# A minibinder against a putative phage major tail protein

The target is a putative major tail protein from unclassified Caudoviricetes, or possibly one domain of it.

Target sequence: MADCNAIKNATLGAGTIFRVSYDCGETFEEVEGMTGVGVIGEMSESVETTSIKDRTRTYIPSIKTPASKTFTGNHRPEIAAQAKFIAAADANQSVIIQIDLPTNPITRATAGYALLGHQINEPTPDGAITFTINAQGSGPTKKEYIPVIAVTGITVSPTTLTGAPGATGELTFTITPATATNKKIQLFSEDPASVGISAHPTDPLKAIVTYVRDTTTPVNVSATTEDGFFKAVAAVTVDTP

Starting binder: SDEEYEYAYELYLERAKDYGLDEFGKENPPPVNFFLAEFLDDFLQNFDEENFEEDLEIALQEFLEEMYEDKKKFLALQ

In silico complex, binder last:
């Protein structure tokens, strides 16, 4: 027999983006750590009424209740977007949820929900702590298919940086083509004790380089694209004047 | 129920062949499995128990026709 349990809950795989709008779809925030969408069952009911007298019954077609949903994720209280989503659930807020599935083209499912609180699930023997947010659907799911434009390269400017301990520098990354669908990058330092690298606060294609302590040879820092694993490298020298 | 879920899923498998979704839904997005799970959960929460099979036939045909149109859109954008 087919594995019915594998079908009852949609697991959100790697590359899935879960977004919540708190302003009726004008802006969306990504919520990291979401792992699944499930259903808490409510059954459709037919309502039978007797309108007059014992001889005639009026059949009223059932009023279908939009299904209850659950949104499950790994509980990471340090993630501000997740804490905001949980707080909205405890406030019974209405939101729009947009899920991008990592297909080619991308499949985007968008629907409205009234949130019905959260719960922290009991840890599994493996120690994972998850949370579940219950929700009542408020309309149909909209489906969109969004063409994928692949990354074909990444460059960095400047390719070398020099600075004194306590100062910072900046790197700018350029992804080809500029219209690429997935512009996410991972930052890396070969020696973070000497040279730190972190995301720029307002531009996801920039990085802040922190000069921590003198280097004996240049330290490579890099960005690697999530799409296609293209890499750009800059060499950083820290030198006390 | 689990029995109703299994029946609906097996019926989906049989009917999906007529729409060419049996190979399409197995190996790739569009995520027929994601929307199938949502469809089955919604149906099993909302059907009239006295008309389970009849309601399922109607709802499943509508779902399959929708997924067939989605398949065409999906392939056109690749």
């Amino acid at each position: 027999m087919a594995d019915c349990n594998a079908i009852k809950n949609a697991t959100l795989g790697a590359g899935t983006i879960f977004r919540v709008s708190y302003d009726c779809g004008e802006t969306f925030e990504e919520v990291e750590g979401m792992t699944g969408v499930g259903v808490i069952g409510e059954m459709s009911e037919s309502v039978e009424t007797t309108s007059i007298k014992d001889r005639t019954r009026t059949y009223i077609p059932s009023i279908k209740t939009p299904a209850s949903k659950t949104f499950t994720g790994n509980h990471r209280p340090e993630i501000a977007a997740q804490a905001k989503f949980i707080a909205a659930a405890d406030a019974n807020q209405s939101v729009i949820i947009q899920i991008d599935l990592p297909t080619n083209p991308i499949t985007r499912a968008t629907a409205g929900y009234a949130l019905l609180g959260h719960q922290i699930n009991e840890p599994t023997p493996d120690g994972a702590i998850t949370f579940t947010i219950n929700a009542q659907g408020s309309g149909p799911t909209k489906k969109e298919y969004i063409p994928v434009i692949a990354v074909t390269g990444i460059t960095v400017s400047p390719t070398t940086l020099t600075g004194a301990p306590g100062a910072t520098g900046e790197l700018t990354f350029t992804i080809t083509p500029a219209t690429a669908t997935n512009k996410k990058i991972q930052l890396f330092s070969e020696d973070p004790a000497s040279v730190g690298i972190s995301a720029h606060p307002t531009d996801p294609l920039k990085a802040i380089v922190t000069y921590v302590r003198d280097t004996t040879t240049p330290v490579n820092v890099s960005a690697t694209t999530e799409d296609g694993f293209f890499k750009a490298v800059a060499a950083v020298t820290v030198d006390t004047p | 129920s689990d029995e109703e879920y299994e029946y609906a899923y097996e019926l989906y498998l049989e009917r999906a062949k007529d729409y060419g979704l049996d190979e399409f839904g197995k190996e790739n997005p569009p995520p027929v499995n994601f929307f199938l799970a949502e469809f089955l959960d919604d149906f099993l929460q909302n059907f009239d128990e006295e008309n389970f099979e009849e309601d399922l036939e109607i709802a499943l045909q509508e779902f399959l026709e929708e997924m067939y149109e989605d398949k065409k859109k999906f392939l056109a954008l690749q």

Every structure and outcome here is a computed prediction, with no affinity measurement behind it.

## The first helix and the central helix

The first step, p.Tyr9Phe with p.Lys73Glu, is predicted to be beneficial, and both substitutions enter the parent sequence. Without its hydroxyl, the ring at binder position 9 keeps target Ala2 and Ile7 and adds Cys4, a largely nonpolar patch that plausibly suits phenylalanine. In the binder's last helix, Glu73 rests against target Tyr145, which lysine only grazes. Either change could account for the gain.

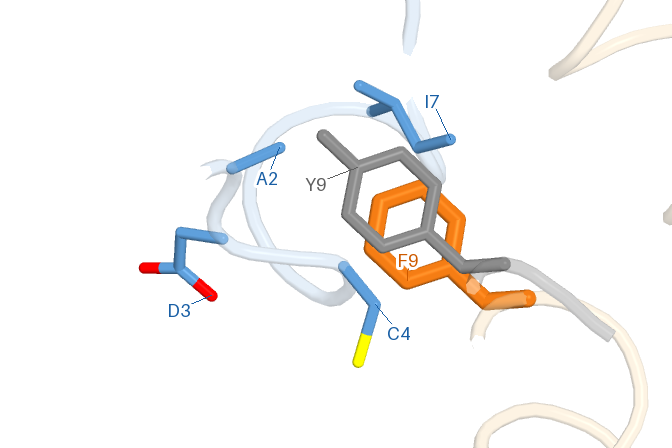
Substitution p.Tyr9Phe near target Ala2, Cys4 and Ile7, with the old side chain gray, the new one orange and target residues blue. The close-ups each come from a single predicted structure, whose polar contacts are dashed; some don't hold up in repeat predictions, and the text doesn't count them.

Combining p.Phe35Asp, p.Leu44Asn and p.Glu66Asp ranks far worse, so the parent stands. No reliable complex emerges, leaving only the old contacts to reason from. Binder Phe35 covers target Thr107, Ala109 and Lys143, where aspartate would offer charge in place of nonpolar surface. Shortening binder Glu66 may also strain its salt bridge to Lys143, while Leu44 has no lasting target contact.

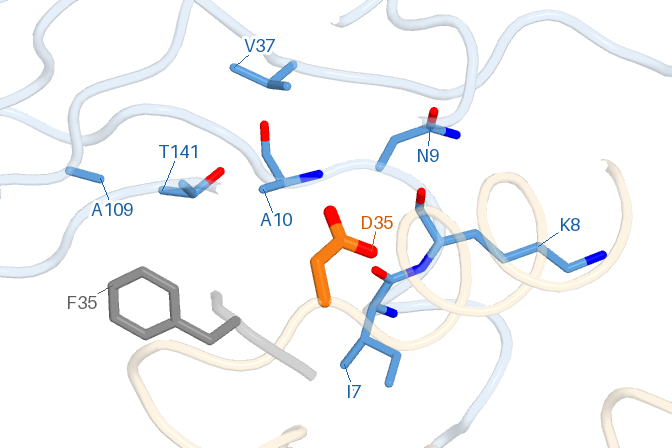
Substitution p.Phe35Asp, superposed on the parent's pose, with target Ala10, Val37, Ala109 and Thr141.

The pair p.Ala37Asp and p.Glu73Asp comes out behind in the prediction and is dropped. Binder Ala37 fits against target Ile7, whereas aspartate only brushes Ile7 and Ala10. The binder shifts, and its Phe9 leaves target Ala2 and Ile7. Since Asp73 still reaches target Tyr145, the likelier cause is a carboxylate beside a hydrophobic side chain.

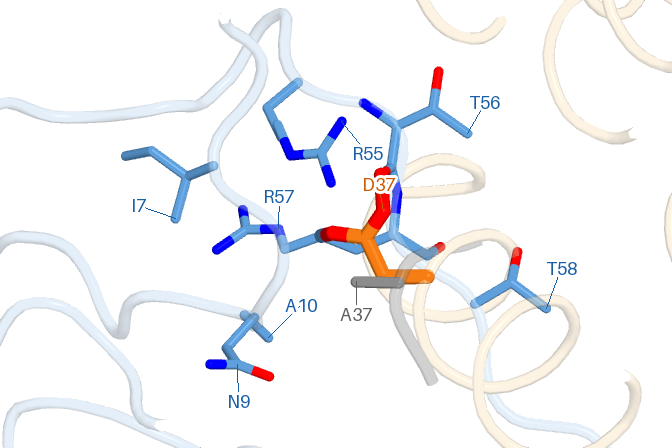
Substitution p.Ala37Asp with target Ile7, Asn9 and Ala10.

With p.Gln45Gly and p.Leu77Phe, predicted affinity falls steeply, and neither is kept. Binder Gln45 lies against target Ala67 and hydrogen-bonds to the backbone of Ser68; glycine does neither and tends to destabilize helices. Binder Phe77 retains target Pro105 but exchanges Tyr145 for Pro147. Binder Pro30 and Pro31 also lose their respective contacts with target Tyr145 and Thr103.

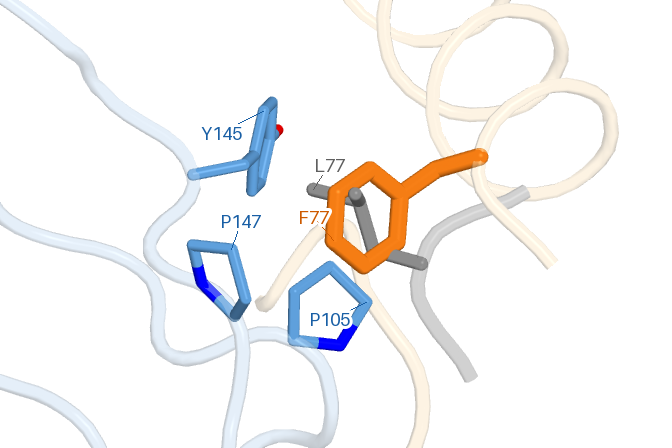
Substitution p.Leu77Phe with target Pro105, Tyr145 and Pro147.

## Charged and aromatic contacts across the interface

Together, p.Asp2Glu, p.Asp41Tyr and p.Asp70Tyr are predicted to be strongly deleterious and are discarded. The variant has no dependable placement on the target. In the parent, binder Asp2 pairs with target Lys8, Asp41 touches Val39, and Asp70 both forms a salt bridge with Lys143 and hydrogen-bonds to Tyr145. Tyrosine cannot supply that salt bridge, and the bulky rings may crowd sites that accommodate short side chains.

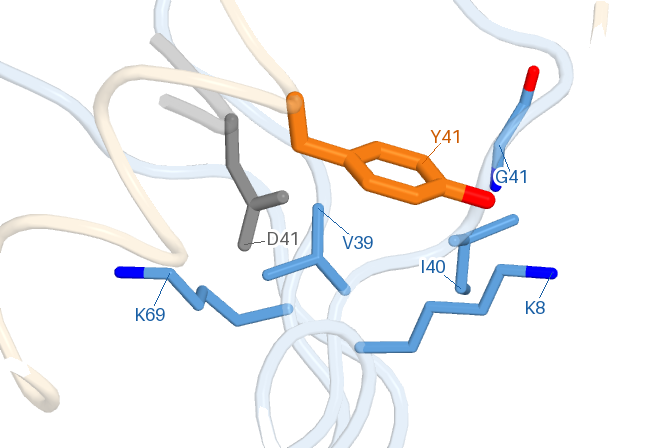
Substitution p.Asp41Tyr with target Lys8, Val39 and Lys69.

The step combining p.Tyr5Asp, p.Phe35Trp and p.Asp42Ile ranks worse, leaving the parent unchanged. Binder Asp5 forms a salt bridge with target Lys8, but Asp2 loses its own, and tyrosine's contact with target Ile7 disappears. Binder Ile42 forfeits the salt bridge to target Lys69. Trp35 keeps phenylalanine's partners and adds target Thr141 in a shifted pose, so the larger ring may be tolerated while the other losses dominate.

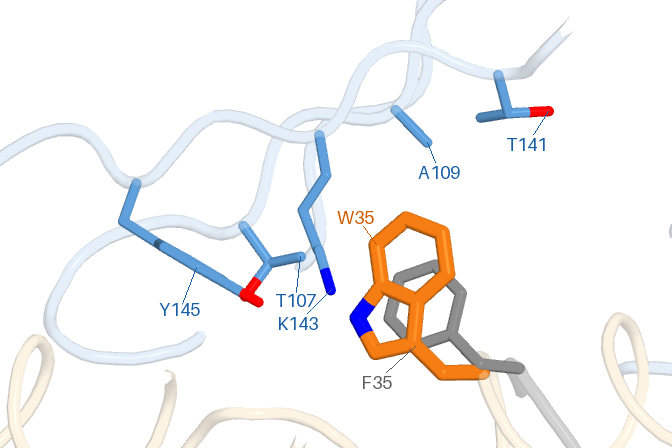
Substitution p.Phe35Trp with target Thr107, Ala109, Thr141 and Lys143.

A variant carrying p.Phe9Leu, p.Asn46Phe and p.Glu73Ala comes out far behind in the prediction and goes no further. Its binding mode is unresolved. Binder Asn46 hydrogen-bonds to the backbone of target Thr65, which a phenyl ring cannot do. The other substitutions shrink the side chains that meet target Ala2, Cys4 and Ile7 at one end and Tyr145 at the other.

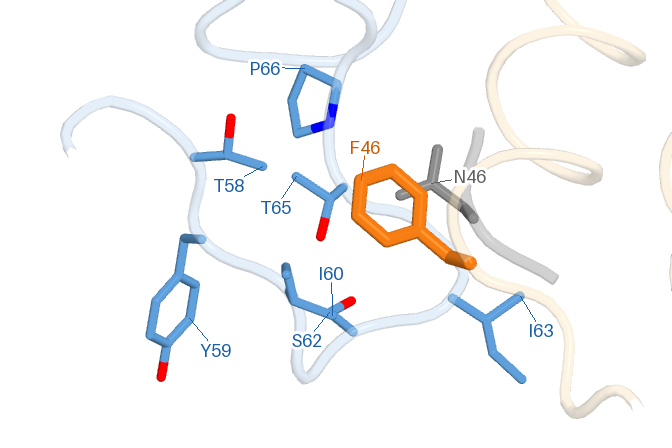
Substitution p.Asn46Phe with target Tyr59, Ile60, Thr65 and Pro66.

Predicted affinity drops sharply with p.Leu36Asn and p.Phe74Ala, and the parent is retained. Again the model cannot place the binder with any certainty. Binder Leu36 meets target Ile7, and Phe74 spans target Thr103, Asn104, Pro105 and Tyr145. Asparagine makes the former contact polar and alanine removes most of the latter, so lost hydrophobic burial is a reasonable inference.

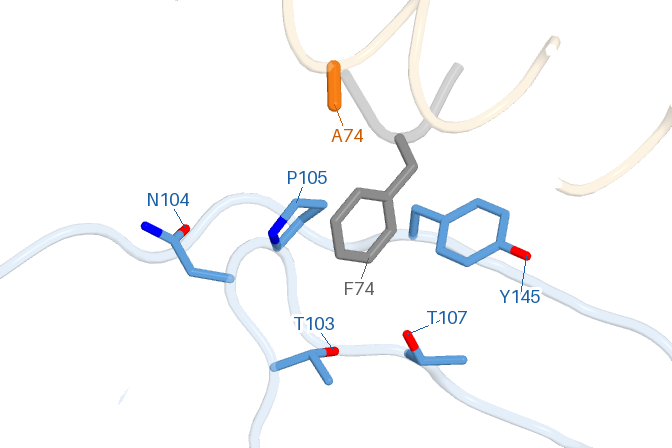
Substitution p.Phe74Ala, overlaid on the parent's pose, with target Thr103, Asn104, Pro105 and Tyr145.

## The central helix and its flanking contacts

Introducing p.Asp41Glu, p.Gln45Glu and p.Asp70Glu ranks much worse, and none is adopted. Although the binder shifts, its Glu41 still touches target Val39, and Glu70 preserves the bonds to target Lys143 and Tyr145. The clear loss is at binder position 45, which keeps target Ala67 but no longer bonds to the Ser68 backbone. Glutamine's amide can donate a hydrogen bond and a carboxylate cannot, which may explain part of the decline.

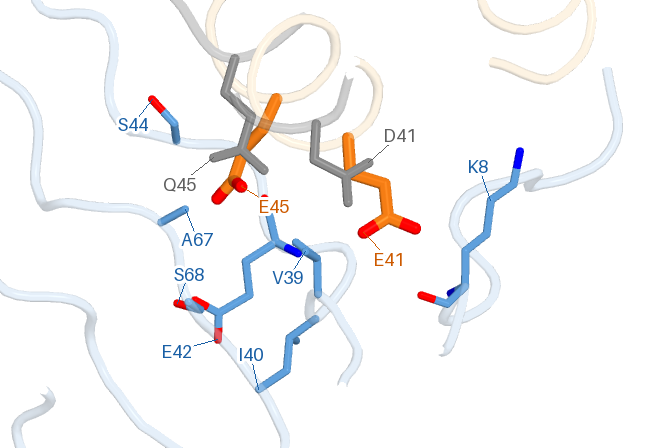
Substitutions p.Gln45Glu and p.Asp41Glu with target Val39, Glu42, Ala67 and Ser68.

The set p.Phe34Leu, p.Glu38Lys and p.Glu73Ser is predicted to be highly deleterious and is set aside. No trustworthy arrangement of the chains is found. Binder Glu38 hydrogen-bonds to target Thr141 beside Lys69, so a lysine here probably meets repulsion. Leucine may fill less of the space that binder Phe34 occupies against target Ala10 and Leu101, and Ser73 may fall short of target Tyr145.

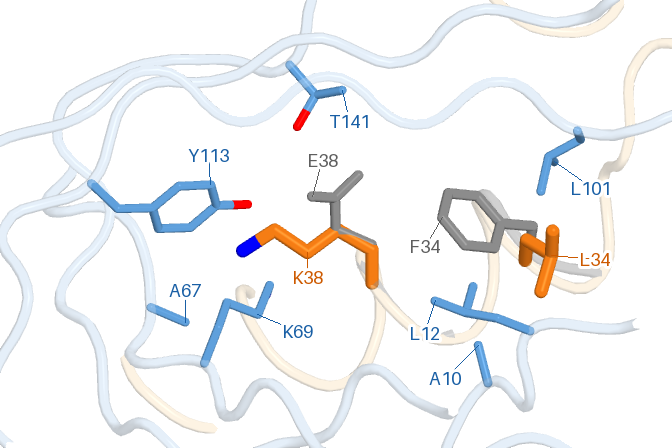
Substitutions p.Phe34Leu and p.Glu38Lys, superposed on the parent's pose, with target Ala10, Lys69, Leu101 and Thr141.

Pairing p.Phe9Tyr with p.Leu77Met comes out behind in the prediction, so Phe9 and Leu77 stay. Restoring the hydroxyl at binder position 9 costs the contact with target Ala2, consistent with the first step. Binder Met77 keeps target Pro105 and Tyr145 and adds Pro147, and Met67 gains target Lys143. Extra contacts thus need not improve a design.

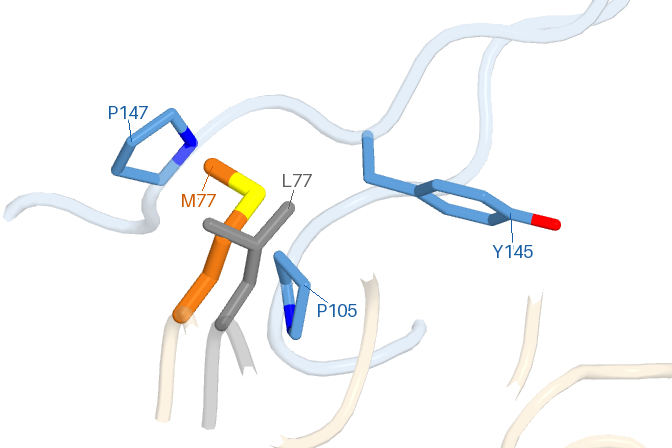
Substitution p.Leu77Met with target Pro105, Tyr145 and Pro147.

Predicted affinity rises with p.Glu4Arg, p.Glu27Lys and p.Asp41Asn, and all three join the parent sequence. Binder positions 4 and 27 make no persistent target contact before or after, and Asn41 touches target Val39 as aspartate does. Binder Pro30 moves from target Tyr145 to Leu101 and Thr103, Pro31 leaves Leu101, and Asn33 gains Ile7. These contacts do not clearly explain the gain; reducing the binder's considerable negative charge may help against an acidic target.

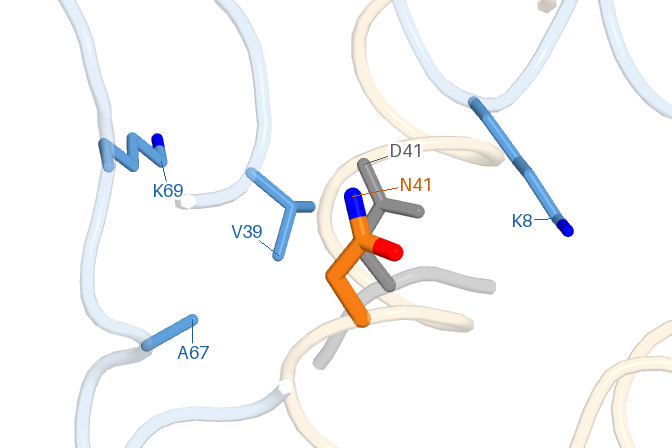
Substitution p.Asp41Asn with target Lys8, Val39, Ala67 and Lys69.

Against this new parent, p.Tyr5Arg, p.Phe35Leu and p.Asn46Asp rank far worse and are rejected. The prediction yields no credible docking. Arginine would place positive charge by target Lys8, where binder Tyr5 makes contact and bonds to the backbone. Leucine offers less surface to target Thr107, Ala109 and Lys143 than the ring, and aspartate lacks the donor that binder Asn46 may use at the target's Thr65 backbone.

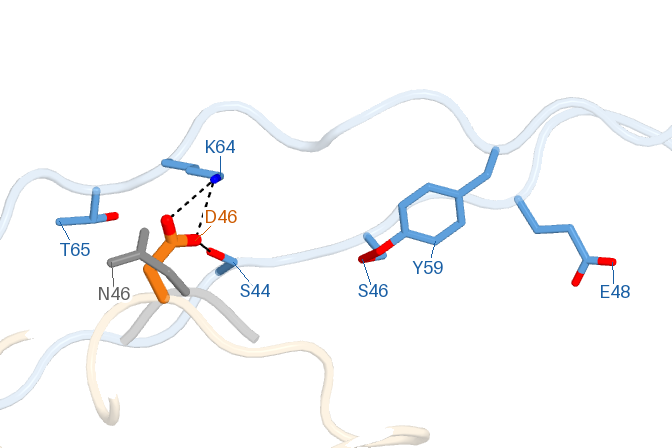
Substitution p.Asn46Asp with target Glu48, Tyr59, Lys64 and Thr65.

## Around target Met43 and the neighboring backbone

The combination of p.Ala37Asp, p.Asp42Phe and p.Gln45Glu is predicted to be severely deleterious, and the parent stands. Binder Phe42 spreads over target Pro61, Thr65 and Ala67, and Asp37 contacts target Ile7 and Lys8. However, the binder shifts and its Glu45 ends up against target Glu42, pairing like charges. The backbone hydrogen bonds from binder positions 45 and 46 to target Ser68 and Thr65 both vanish, probably outweighing the new packing.

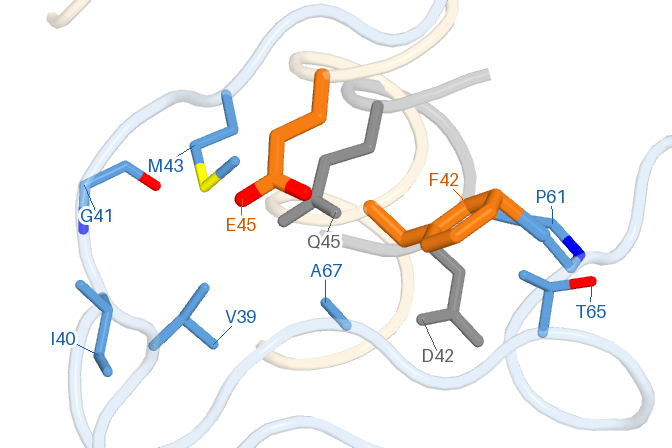
Substitutions p.Gln45Glu and p.Asp42Phe with target Met43, Pro61, Thr65 and Ala67.

With p.Pro31Met, p.Leu44Ala and p.Glu62His, the design comes out ahead in the prediction and becomes the parent sequence. Binder Met31 keeps target Thr107 and trades Thr103 for Tyr145. Ala44 settles against target Met43, which leucine only skims, and His62 meets target Ile60. In the shifted pose, binder Tyr5 also reaches Met43 and Asn41 bonds to the target's Ser68 backbone. A smaller residue at position 44 may allow a closer approach, though no substitution is tested alone.

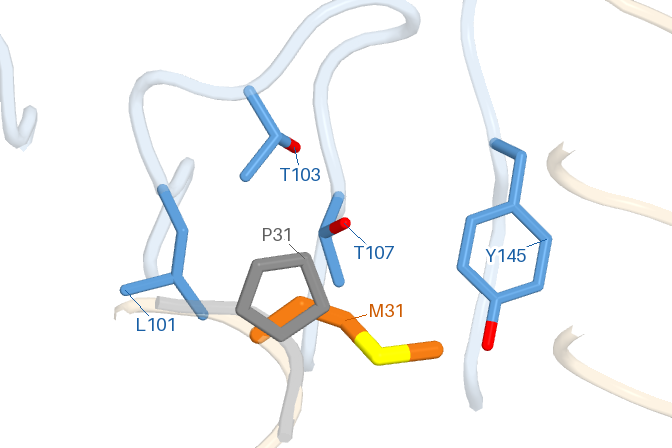
Substitution p.Pro31Met with target Leu101, Thr103, Thr107 and Tyr145.

The pair p.Lys26Glu and p.Phe47Met is predicted to be neutral and is not carried forward. Binder position 26 loses a marginal contact with target Met1, and positions 47 and 5 both release target Met43. Binder Asn41 switches its backbone hydrogen bond from target Ser68 to Lys8. These particular contacts appear dispensable or replaceable.

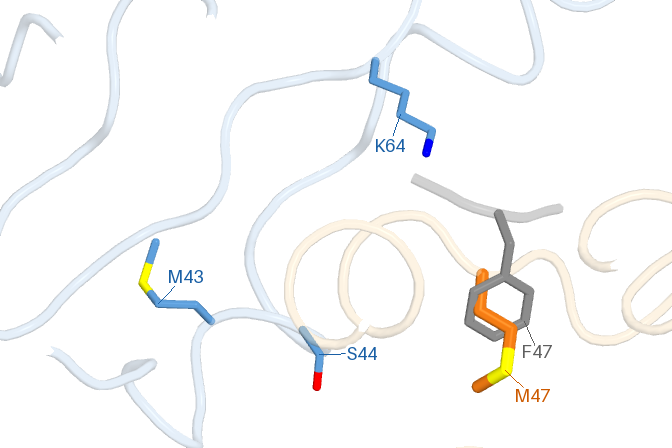
Substitution p.Phe47Met with target Met43, Ser44 and Lys64.

Substituting p.Met31Trp, p.Glu38Gln and p.Gln45Asn ranks far worse, and the parent is kept. Binder Trp31 retains methionine's partners. Gln38 still bonds to target Thr141 but loses the salt bridge to Lys69, which binder Asp42 takes up. Asn45 appears too short to reach the target's Ser68 backbone, and binder Asn46 loses its bond to target Thr65. The weakened polar network is the likeliest explanation.

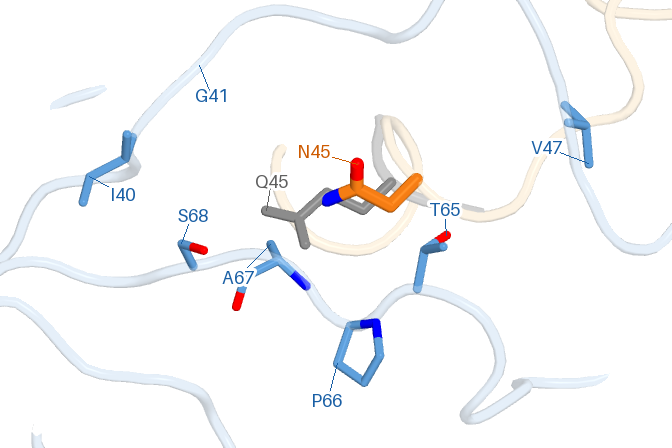
Substitution p.Gln45Asn with target Thr65, Pro66, Ala67 and Ser68.

## The resulting complex

The best design carries p.Glu4Arg, p.Tyr9Phe, p.Glu27Lys, p.Pro31Met, p.Asp41Asn, p.Leu44Ala, p.Glu62His and p.Lys73Glu. It ranks far better than the starting binder, and its interface is predicted with confidence.

Final binder: SDERYEYAFELYLERAKDYGLDEFGKKNPPMVNFFLAEFLNDFAQNFDEENFEEDLEIALQHFLEEMYEDKKEFLALQ

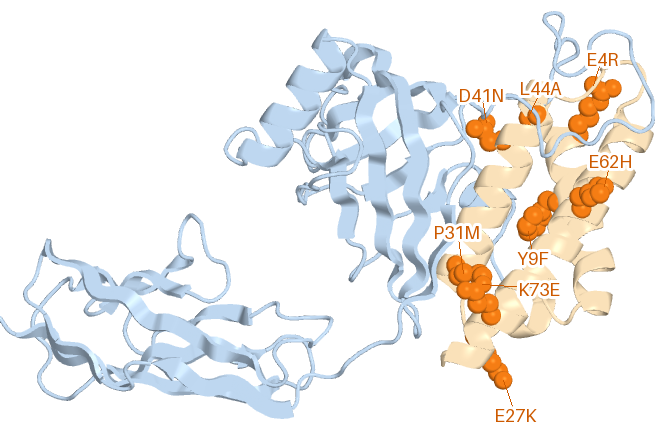
The final complex, with the target pale blue, the binder pale orange and side chains that differ from the start as orange spheres.

## What the target asks of a binder

Because substitutions come in groups, each preference is an inference. The predictions favor aromatic rings at binder positions 34, 35 and 74, covering the target surface around Leu101, Ala109, Pro105 and Tyr145, with Met31 and Leu77 alongside. Near target Ile7 they favor nonpolar Phe9, Leu36 and Ala37, and near target Met43 a small Ala44.

The favored polar contacts are specific. Binder Glu38 and Asp70 pair with target Lys69 and Lys143, while the amides of Asn41, Gln45 and Asn46 bond to the target backbone at Ser68 and Thr65. Every variant that replaces Gln45 loses its hydrogen bond and ranks far worse.

The predictions disfavor carboxylates at binder positions 37, 45 and 46, positive charge facing the target's lysines, and smaller side chains in place of the central aromatic rings. Added bulk does not appear to compensate for lost backbone hydrogen bonds.